# A minibinder against an archaeal DNA repair methyltransferase

The starting design was a helical minibinder of 63 residues, modelled against an archaeal methylated-DNA--[protein]-cysteine S-methyltransferase, where it lay across a loop and the neighbouring strands. Every structure here was computed, and every statement about binding comes from a prediction rather than a measurement.

Target sequence: MQKIFSYLGFEVLVRFSKGRLVRVELTGRRSNATELPDFKPGLSTFGHFDSSVMKAAMKIPVGRVTTYMALADAAGRQKAARAAGNVMAKNPYAIVVPCHRVIRSDLSLGGYFYGTEIKRGLLEGEGVKFKGDKVEKEFVIEIHG

Starting binder: MIDKEELIKFLEKREFEGFKEIIKELRKSGKDTISKEEIIKLFKKQYGDELSDETVEFLLKQL

Structure prediction before any mutation:
Amino acid sequence: MQKIFSYLGFEVLVRFSKGRLVRVELTGRRSNATELPDFKPGLSTFGHFDSSVMKAAMKIPVGRVTTYMALADAAGRQKAARAAGNVMAKNPYAIVVPCHRVIRSDLSLGGYFYGTEIKRGLLEGEGVKFKGDKVEKEFVIEIHG
Amino acid sequence: MIDKEELIKFLEKREFEGFKEIIKELRKSGKDTISKEEIIKLFKKQYGDELSDETVEFLLKQL
């Protein structure tokens, strides 16, 4: 079963299987549908590190960002920014697990499944400010496990 | 039909770690073009069957 919601004017496709949330996606369209509810993802099917990274990312508040390095540290693997990036790259729950709030240590956005324009648009809609292509430093926070 | 090399360049410009496996699969083919249906299958293999066709089509519209 699938349903359409909106988040910051972006159309959000939500898919359920057997009553469980299995995917949240951006369709690239604009939408005035009902605001995306505060869904809780089932993380029990992921390995320990993967679920720890996703749980840590869920602690990043609206209007803030963290780095892949800080995310890895919060998930229990120091100096593992690339490993945290790989987890975020496979995130099936856009917005709900906010991988768009995770950026590179040089404050550049890094990649995003839906493209950097959408990543930037989400962050700006959440109140994050940019100087050129980089997030302003005061929006960067540490996340702790 | 979509030009395979143009698709690879598009995915590379995204600099997204998750596309690296898809690019590797595309390079294994000796064909010059690939169908939308084949691209959707590659994405679902990487990201799971629950990934919607609409999301892959959105990415391809930016090509």
């Amino acid at each position: 079963m699938q349903k359409i919601f909106s988040y910051l004017g972006f159309e959000v496709l939500v898919r359920f299987s057997k009553g469980r949330l299995v995917r949240v996606e951006l369709t690239g369209r604009r939408s005035n549908a009902t605001e995306l509810p505060d869904f809780k993802p089932g993380l029990s099917t992921f390995g320990h590190f993967d679920s720890s990274v996703m749980k840590a990312a869920m602690k990043i508040p609206v209007g803030r960002v963290t780095t892949y390095m800080a995310l890895a540290d919060a998930a229990g693997r120091q100096k593992a920014a690339r490993a945290a990036g790989n987890v975020m790259a496979k995130n099936p729950y856009a917005i709900v697990v906010p991988c768009h709030r995770v950026i590179r240590s040089d404050l550049s956005l890094g990649g995003y499944f839906y493209g950097t324009e959408i990543k930037r648009g989400l962050l700006e809609g959440e109140g994050v400010k940019f100087k050129g292509d980089k997030v302003e430093k005061e929006f960067v926070i540490e996340i702790h496990g | 039909m979509i030009d395979k090399e143009e698709l690879i360049k598009f995915l590379e410009k995204r600099e997204f770690e998750g596309f690296k496996e898809i690019i590797k699969e595309l390079r294994k083919s000796g064909k010059d073009t690939i169908s939308k249906e084949e691209i959707i299958k590659l994405f679902k293999k990487q990201y799971g069957d629950e990934l919607s066709d609409e999301t892959v089509e959105f990415l391809l519209k930016q090509l």

The binder gathered F16, F19, F43, Y47, T55 and L59 around one target loop residue, F113. Its stretch from Y47 to S52 ran along the target strands, making backbone hydrogen bonds to target R23, R15 and E25. Each mutant of the binder was compared with its parent, the best design up to that point.

## Helix 3 and the following loop

The double mutant Y47I/E50Y changed Y47, which lay against target F113 and bonded through its backbone to target R23, and E50, which made a backbone hydrogen bond to target R15 and touched target V22 and R23. Predicted binding was reduced. The model could not place this binder reliably, and the loss could not be assigned to either mutation alone.

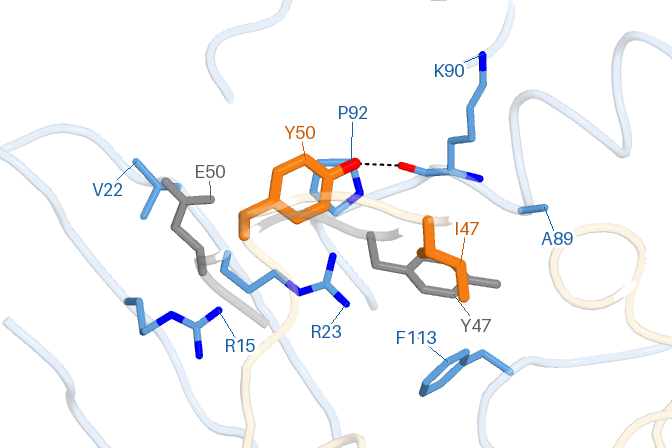
Y47I/E50Y, with old side chains in gray, new ones in orange, and target residues including R15, V22, R23 and F113 in blue. The close-ups each come from a single predicted structure, whose polar contacts are dashed; the description keeps to bonds found in a majority of the models.

L51M replaced a loop leucine that rested on target R23. The modelled interaction got weaker. No dependable pose emerged, so it is only a guess that branched leucine braced the loop better than the more flexible methionine.

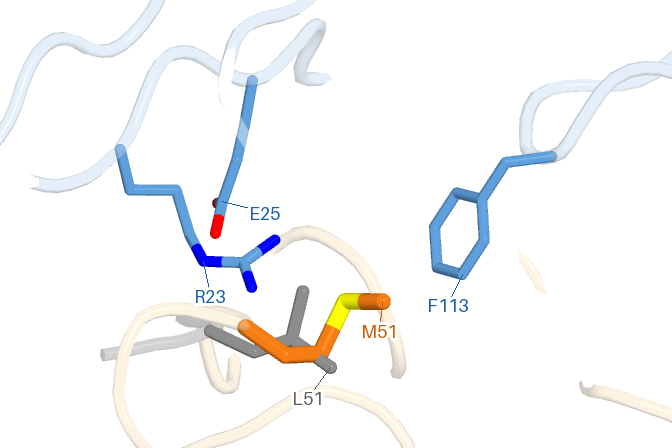
L51M overlaid on the parent's pose, with target R23, E25 and F113.

## The face of helix 4

F58E put a carboxylate where a ring had covered target T27, G28 and I118. The mutation was predicted to be neutral, and the parent stayed. E58 formed a salt bridge with target R29, while binder T55 lost its contact with target Y114. The charge pair may have roughly repaid the lost packing.

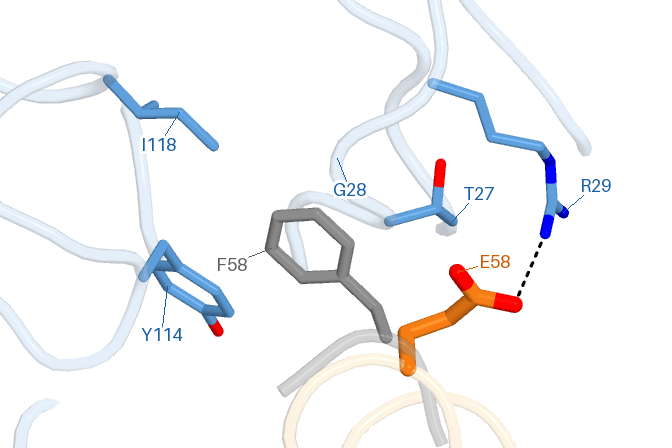
F58E beside target T27, G28, R29 and I118.

F58Q exchanged the same ring, with its contacts to target T27, G28 and I118, for an uncharged amide. Predicted binding was essentially unchanged, and F58 was retained. Q58 touched only target T27, which suggested that in this parent a long polar side chain could stand in for the ring even without a salt bridge.

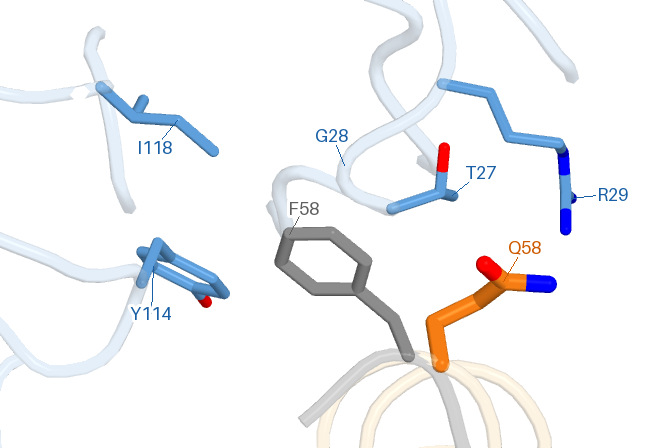
F58Q beside target T27, G28, R29 and I118.

L59G removed a side chain that leaned on target F113. The predicted effect was negative, and the binder's placement became uncertain. Glycine leaves no side chain to pack and favors helices poorly, so helix 4 itself may have suffered.

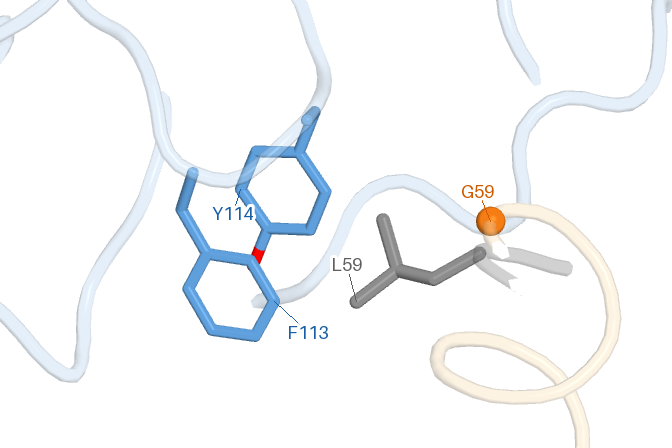
L59G with target F113 and Y114.

## Helices 3 and 4 around target F113

Y47F took the hydroxyl off the tyrosine that touched target F113 and bonded through its backbone to target R23. Predicted binding was improved, and this mutant became the parent. F47 kept both interactions, so the contacts did not explain the gain. Possibly it avoided the cost of partly burying a polar group.

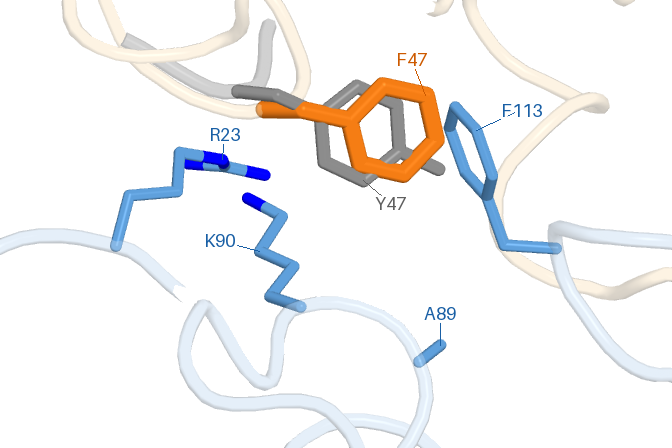
Y47F with target R23, A89, K90 and F113.

T55S trimmed a methyl group from a threonine that hydrogen bonded to target E25 and touched target F113. By the model, the mutant was about as likely to bind as its parent, and it was not carried forward. S55 kept the hydrogen bond but lost the ring contact, which apparently mattered little in this setting.

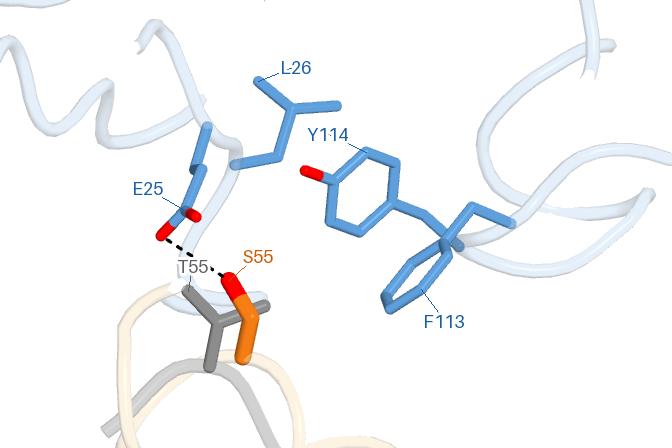
T55S with target E25, L26, F113 and Y114.

F47I put a branched aliphatic side chain in place of the ring lying on target F113, at the residue whose backbone bonded to target R23. It was predicted to be deleterious. I47 only grazed those two residues, and binder K20 came close to the similarly charged target R82. Isoleucine probably lacked the reach and flat face that tyrosine and phenylalanine shared.

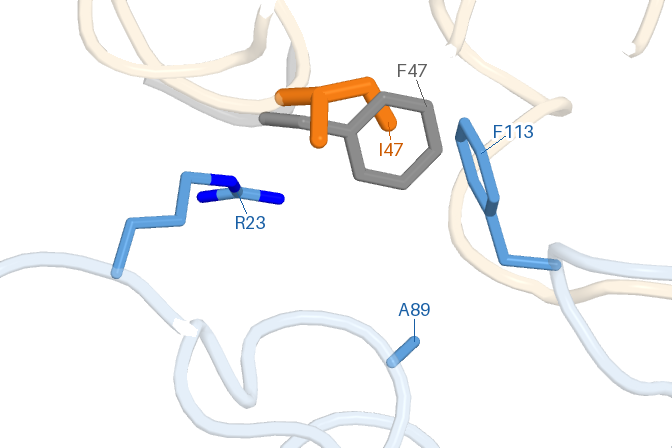
F47I with target R23, A89 and F113.

E54I/T55S altered two neighbours in helix 4. E54 had formed a salt bridge with target R29 while sitting near the negative charge of target E11, and T55 had contacted target E25 and F113. The modelled interaction got stronger, and both mutations were kept. I54 settled on target T27, S55 bonded to target E25 and touched target F113, and binder F58 gained a contact with target Y114. Since T55S alone had been neutral, trading mixed electrostatics for packing at position 54 was a likely contributor, though it may have needed the serine.

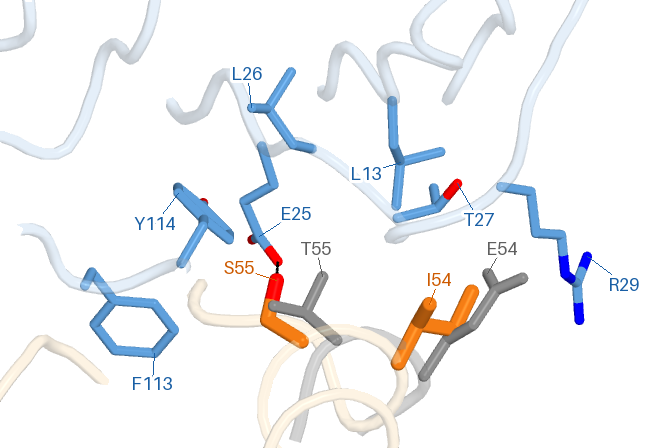
E54I/T55S with target residues including E25, T27, R29 and F113.

F58V shortened the side chain that now spanned target T27, G28, Y114 and I118. By the model, this mutant was less likely to bind. V58 reached only target T27, and binder I54 and L59 lost their contacts with target T27 and F113 respectively, although binder R14 gained a hydrogen bond to the target F113 backbone. Valine is shorter and less suited to a helix than the glutamate and glutamine tolerated earlier, which may explain the difference, but the parent had also changed.

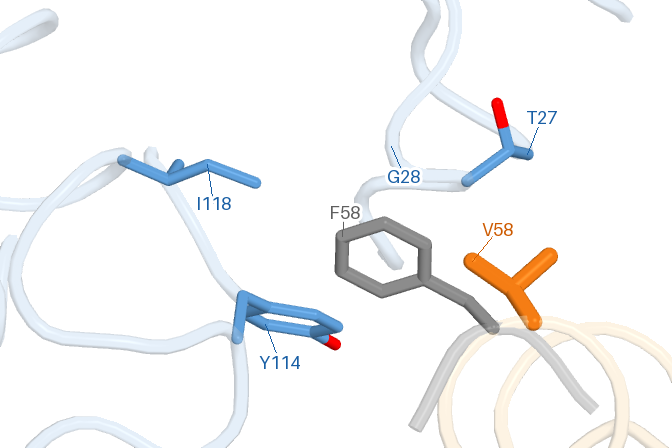
F58V with target T27, G28, Y114 and I118.

L59A cut the leucine against target F113 back to a methyl group. The predicted effect was positive, giving a new parent. A59 still touched that ring, and binder R14 gained hydrogen bonds to the backbone of target Y112 and F113. Binder S55 now rested on target E25 without a hydrogen bond and no longer touched target F113. Unlike glycine, alanine favors a helix, and its small size may have let the interface settle differently.

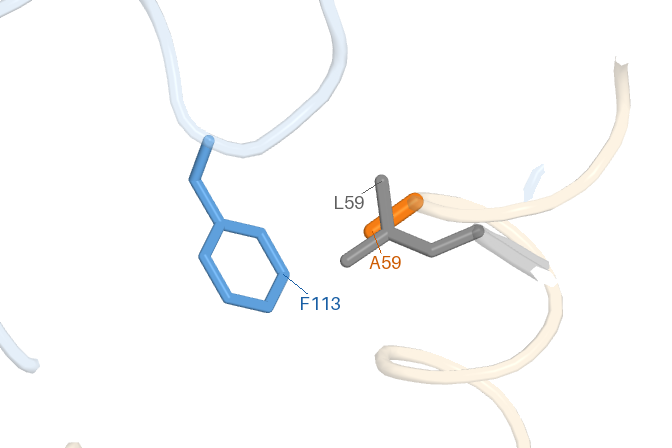
L59A beside target F113.

## The binder's loops

E50L placed a hydrophobic residue where glutamate had touched target V22 and made a backbone hydrogen bond to target R15. Predicted binding was sharply reduced. The binder adopted a different pose, with L50 against target G9, F10 and R30. An acidic side chain near the target's arginines may have helped specify the original placement.

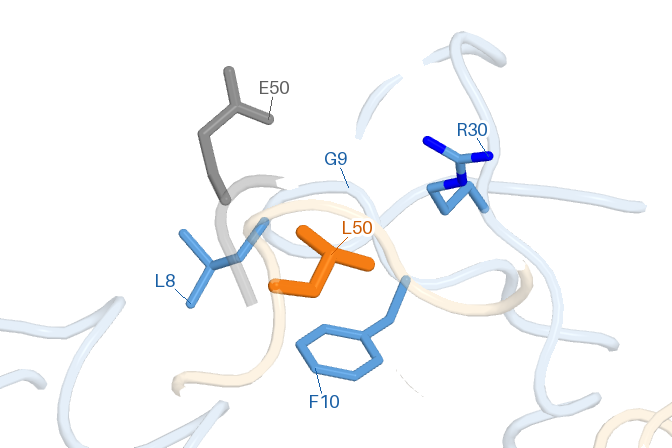
E50L with target G9, F10 and R30, the parent overlaid on the mutant's pose.

I34L changed a loop residue that had no consistent contact with the target. It was predicted to be beneficial and was carried forward. L34 made no lasting contact either, but binder R14 exchanged its hydrogen bonds to the target Y112 and F113 backbone for a salt bridge with target E117. The effect was presumably indirect, perhaps through the binder's own packing.

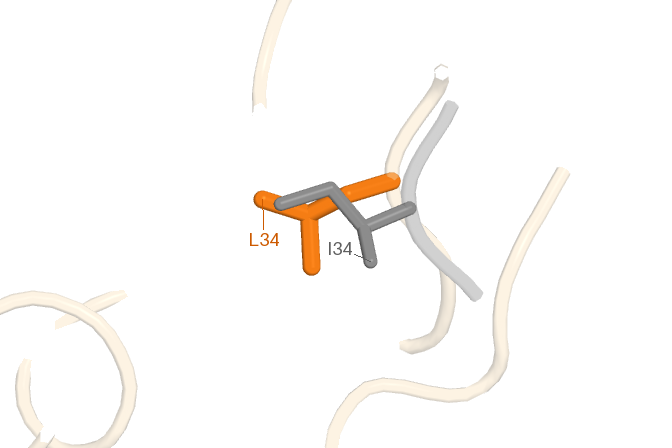
I34L, with no target residue near enough to be drawn.

## The aromatic cluster and the strand contacts

F43D introduced an aspartate in helix 3, where phenylalanine had pressed against target F113. The predicted effect was strongly negative. The model found no convincing arrangement for the complex. A short, charged group would be costly to bury among aromatic rings and might also have disturbed the binder's fold.

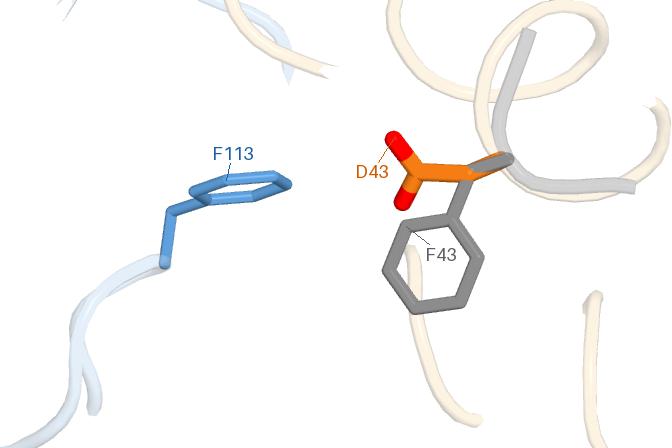
F43D overlaid on the parent's pose, beside target F113.

E50F/I54V changed both the glutamate that contacted target R15 and V22 and the isoleucine on target T27. The modelled interaction got much weaker, leaving no trustworthy pose to inspect. The result of E50L made the loss of glutamate a plausible cause, but the share due to I54V was unknown.

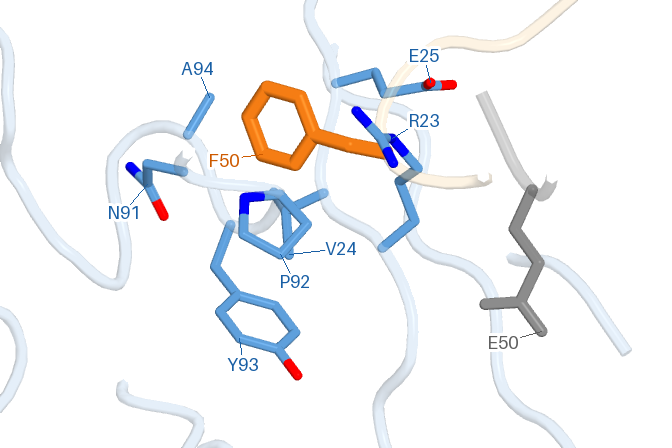
E50F overlaid on the parent's pose, with target residues including R23, E25, P92 and Y93.

F19M swapped a helix 2 ring that touched target F113 for a flexible thioether. The mutant was far less likely to bind, by the model. M19 scarcely reached the target ring, and binder R14 left target E117 for the target F113 backbone. Hydrophobicity alone seemed insufficient here without the bulk and rigid shape of phenylalanine.

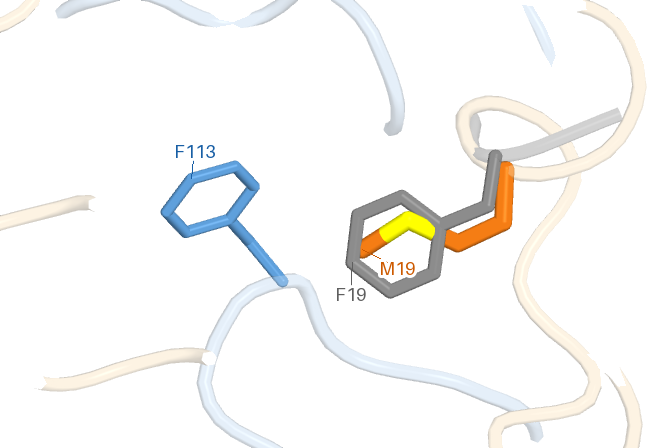
F19M beside target F113.

E50R reversed the charge of the loop residue that bonded to target R15 and lay on target V22. This was predicted to be highly deleterious. R50 reached over to target K90 and P92, hydrogen bonding to the backbone of the former. The backbones of binder D49, R50 and L51 now bonded to target R23 in place of binder F47, and binder R14 lost its salt bridge. Repulsion from the target's arginines may have pushed the loop out of register.

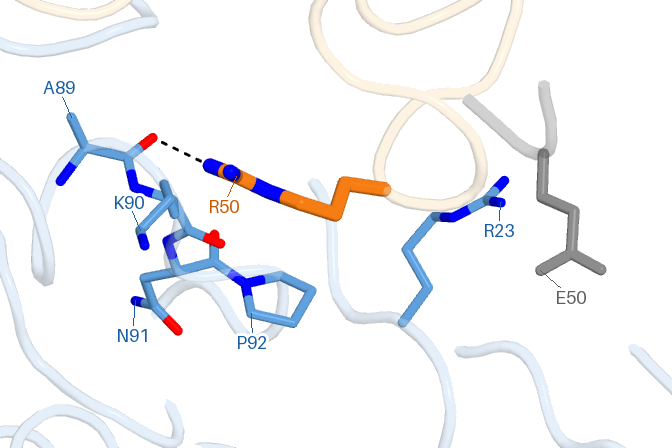
E50R with target R23, K90 and P92, the parent overlaid on the mutant's pose.

S55T restored the original threonine where serine now touched target E25 and hydrogen bonded to target Y114. Predicted binding was greatly reduced. Yet T55 bonded to target E25 and the target L26 backbone, and lay against target E25, F113 and Y114. The hydrogen bond to target Y114 was gone, and binder R14 again traded its salt bridge for a bond to the target F113 backbone. These contacts did not readily explain so large a loss. Since the two residues had once been interchangeable, the intervening mutations may have left less room for the methyl group.

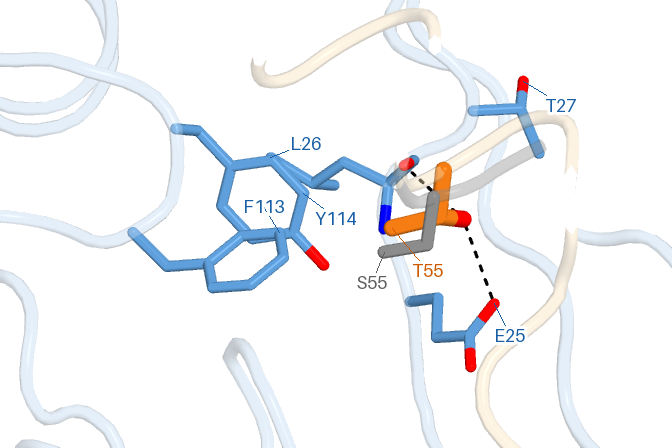
S55T with target E25, L26, F113 and Y114.

## The whole interface

The best design was the one reached with I34L, carrying I34L/Y47F/E54I/T55S/L59A. Its predicted binding was much improved over the start, and its interface was modelled with confidence.

Final binder: MIDKEELIKFLEKREFEGFKEIIKELRKSGKDTLSKEEIIKLFKKQFGDELSDISVEFALKQL

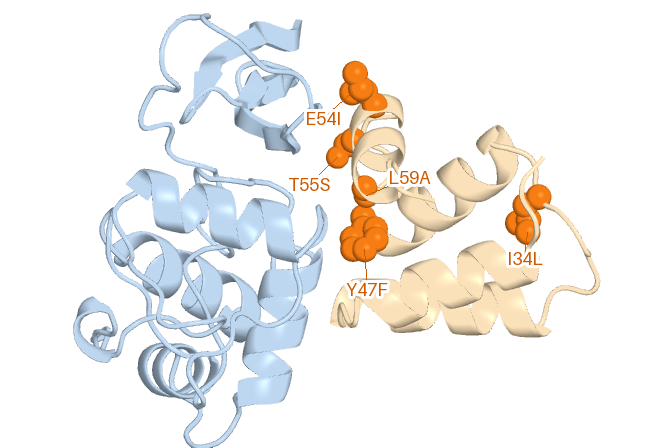
The final complex, with the target in pale blue, the binder in pale orange, and side chains that differ from the start as orange spheres.

Against this target, the predictions favored a binder that enclosed target F113 in nonpolar rings, here F16, F19, F43 and F47. Methionine at binder position 19, aspartate at 43 and isoleucine at 47 were all disfavored, and phenylalanine was preferred to tyrosine at 47. Binder F16 was never varied, so its role rested on contacts alone, as did the salt bridges from binder R14 and E17 to target E117 and R82.

Along the strands, the model favored backbone hydrogen bonds from binder F47, E50 and S52 to target R23, R15 and E25, with leucine rather than methionine at binder position 51. Every mutant that replaced binder E50 fared worse, which argued for keeping the acid and avoiding hydrophobic or positive residues there.

On helix 4, the predictions favored I54 against target T27, paired with a small polar S55, and alanine at 59 over either leucine or glycine. Binder F58 covered target L26, T27, G28, Y114 and I118; long polar replacements were tolerated early, whereas valine later was not. Like the changing response to threonine at 55, and the gain from L34 away from the contact surface, this suggested judging each side chain in the context of the binder around it.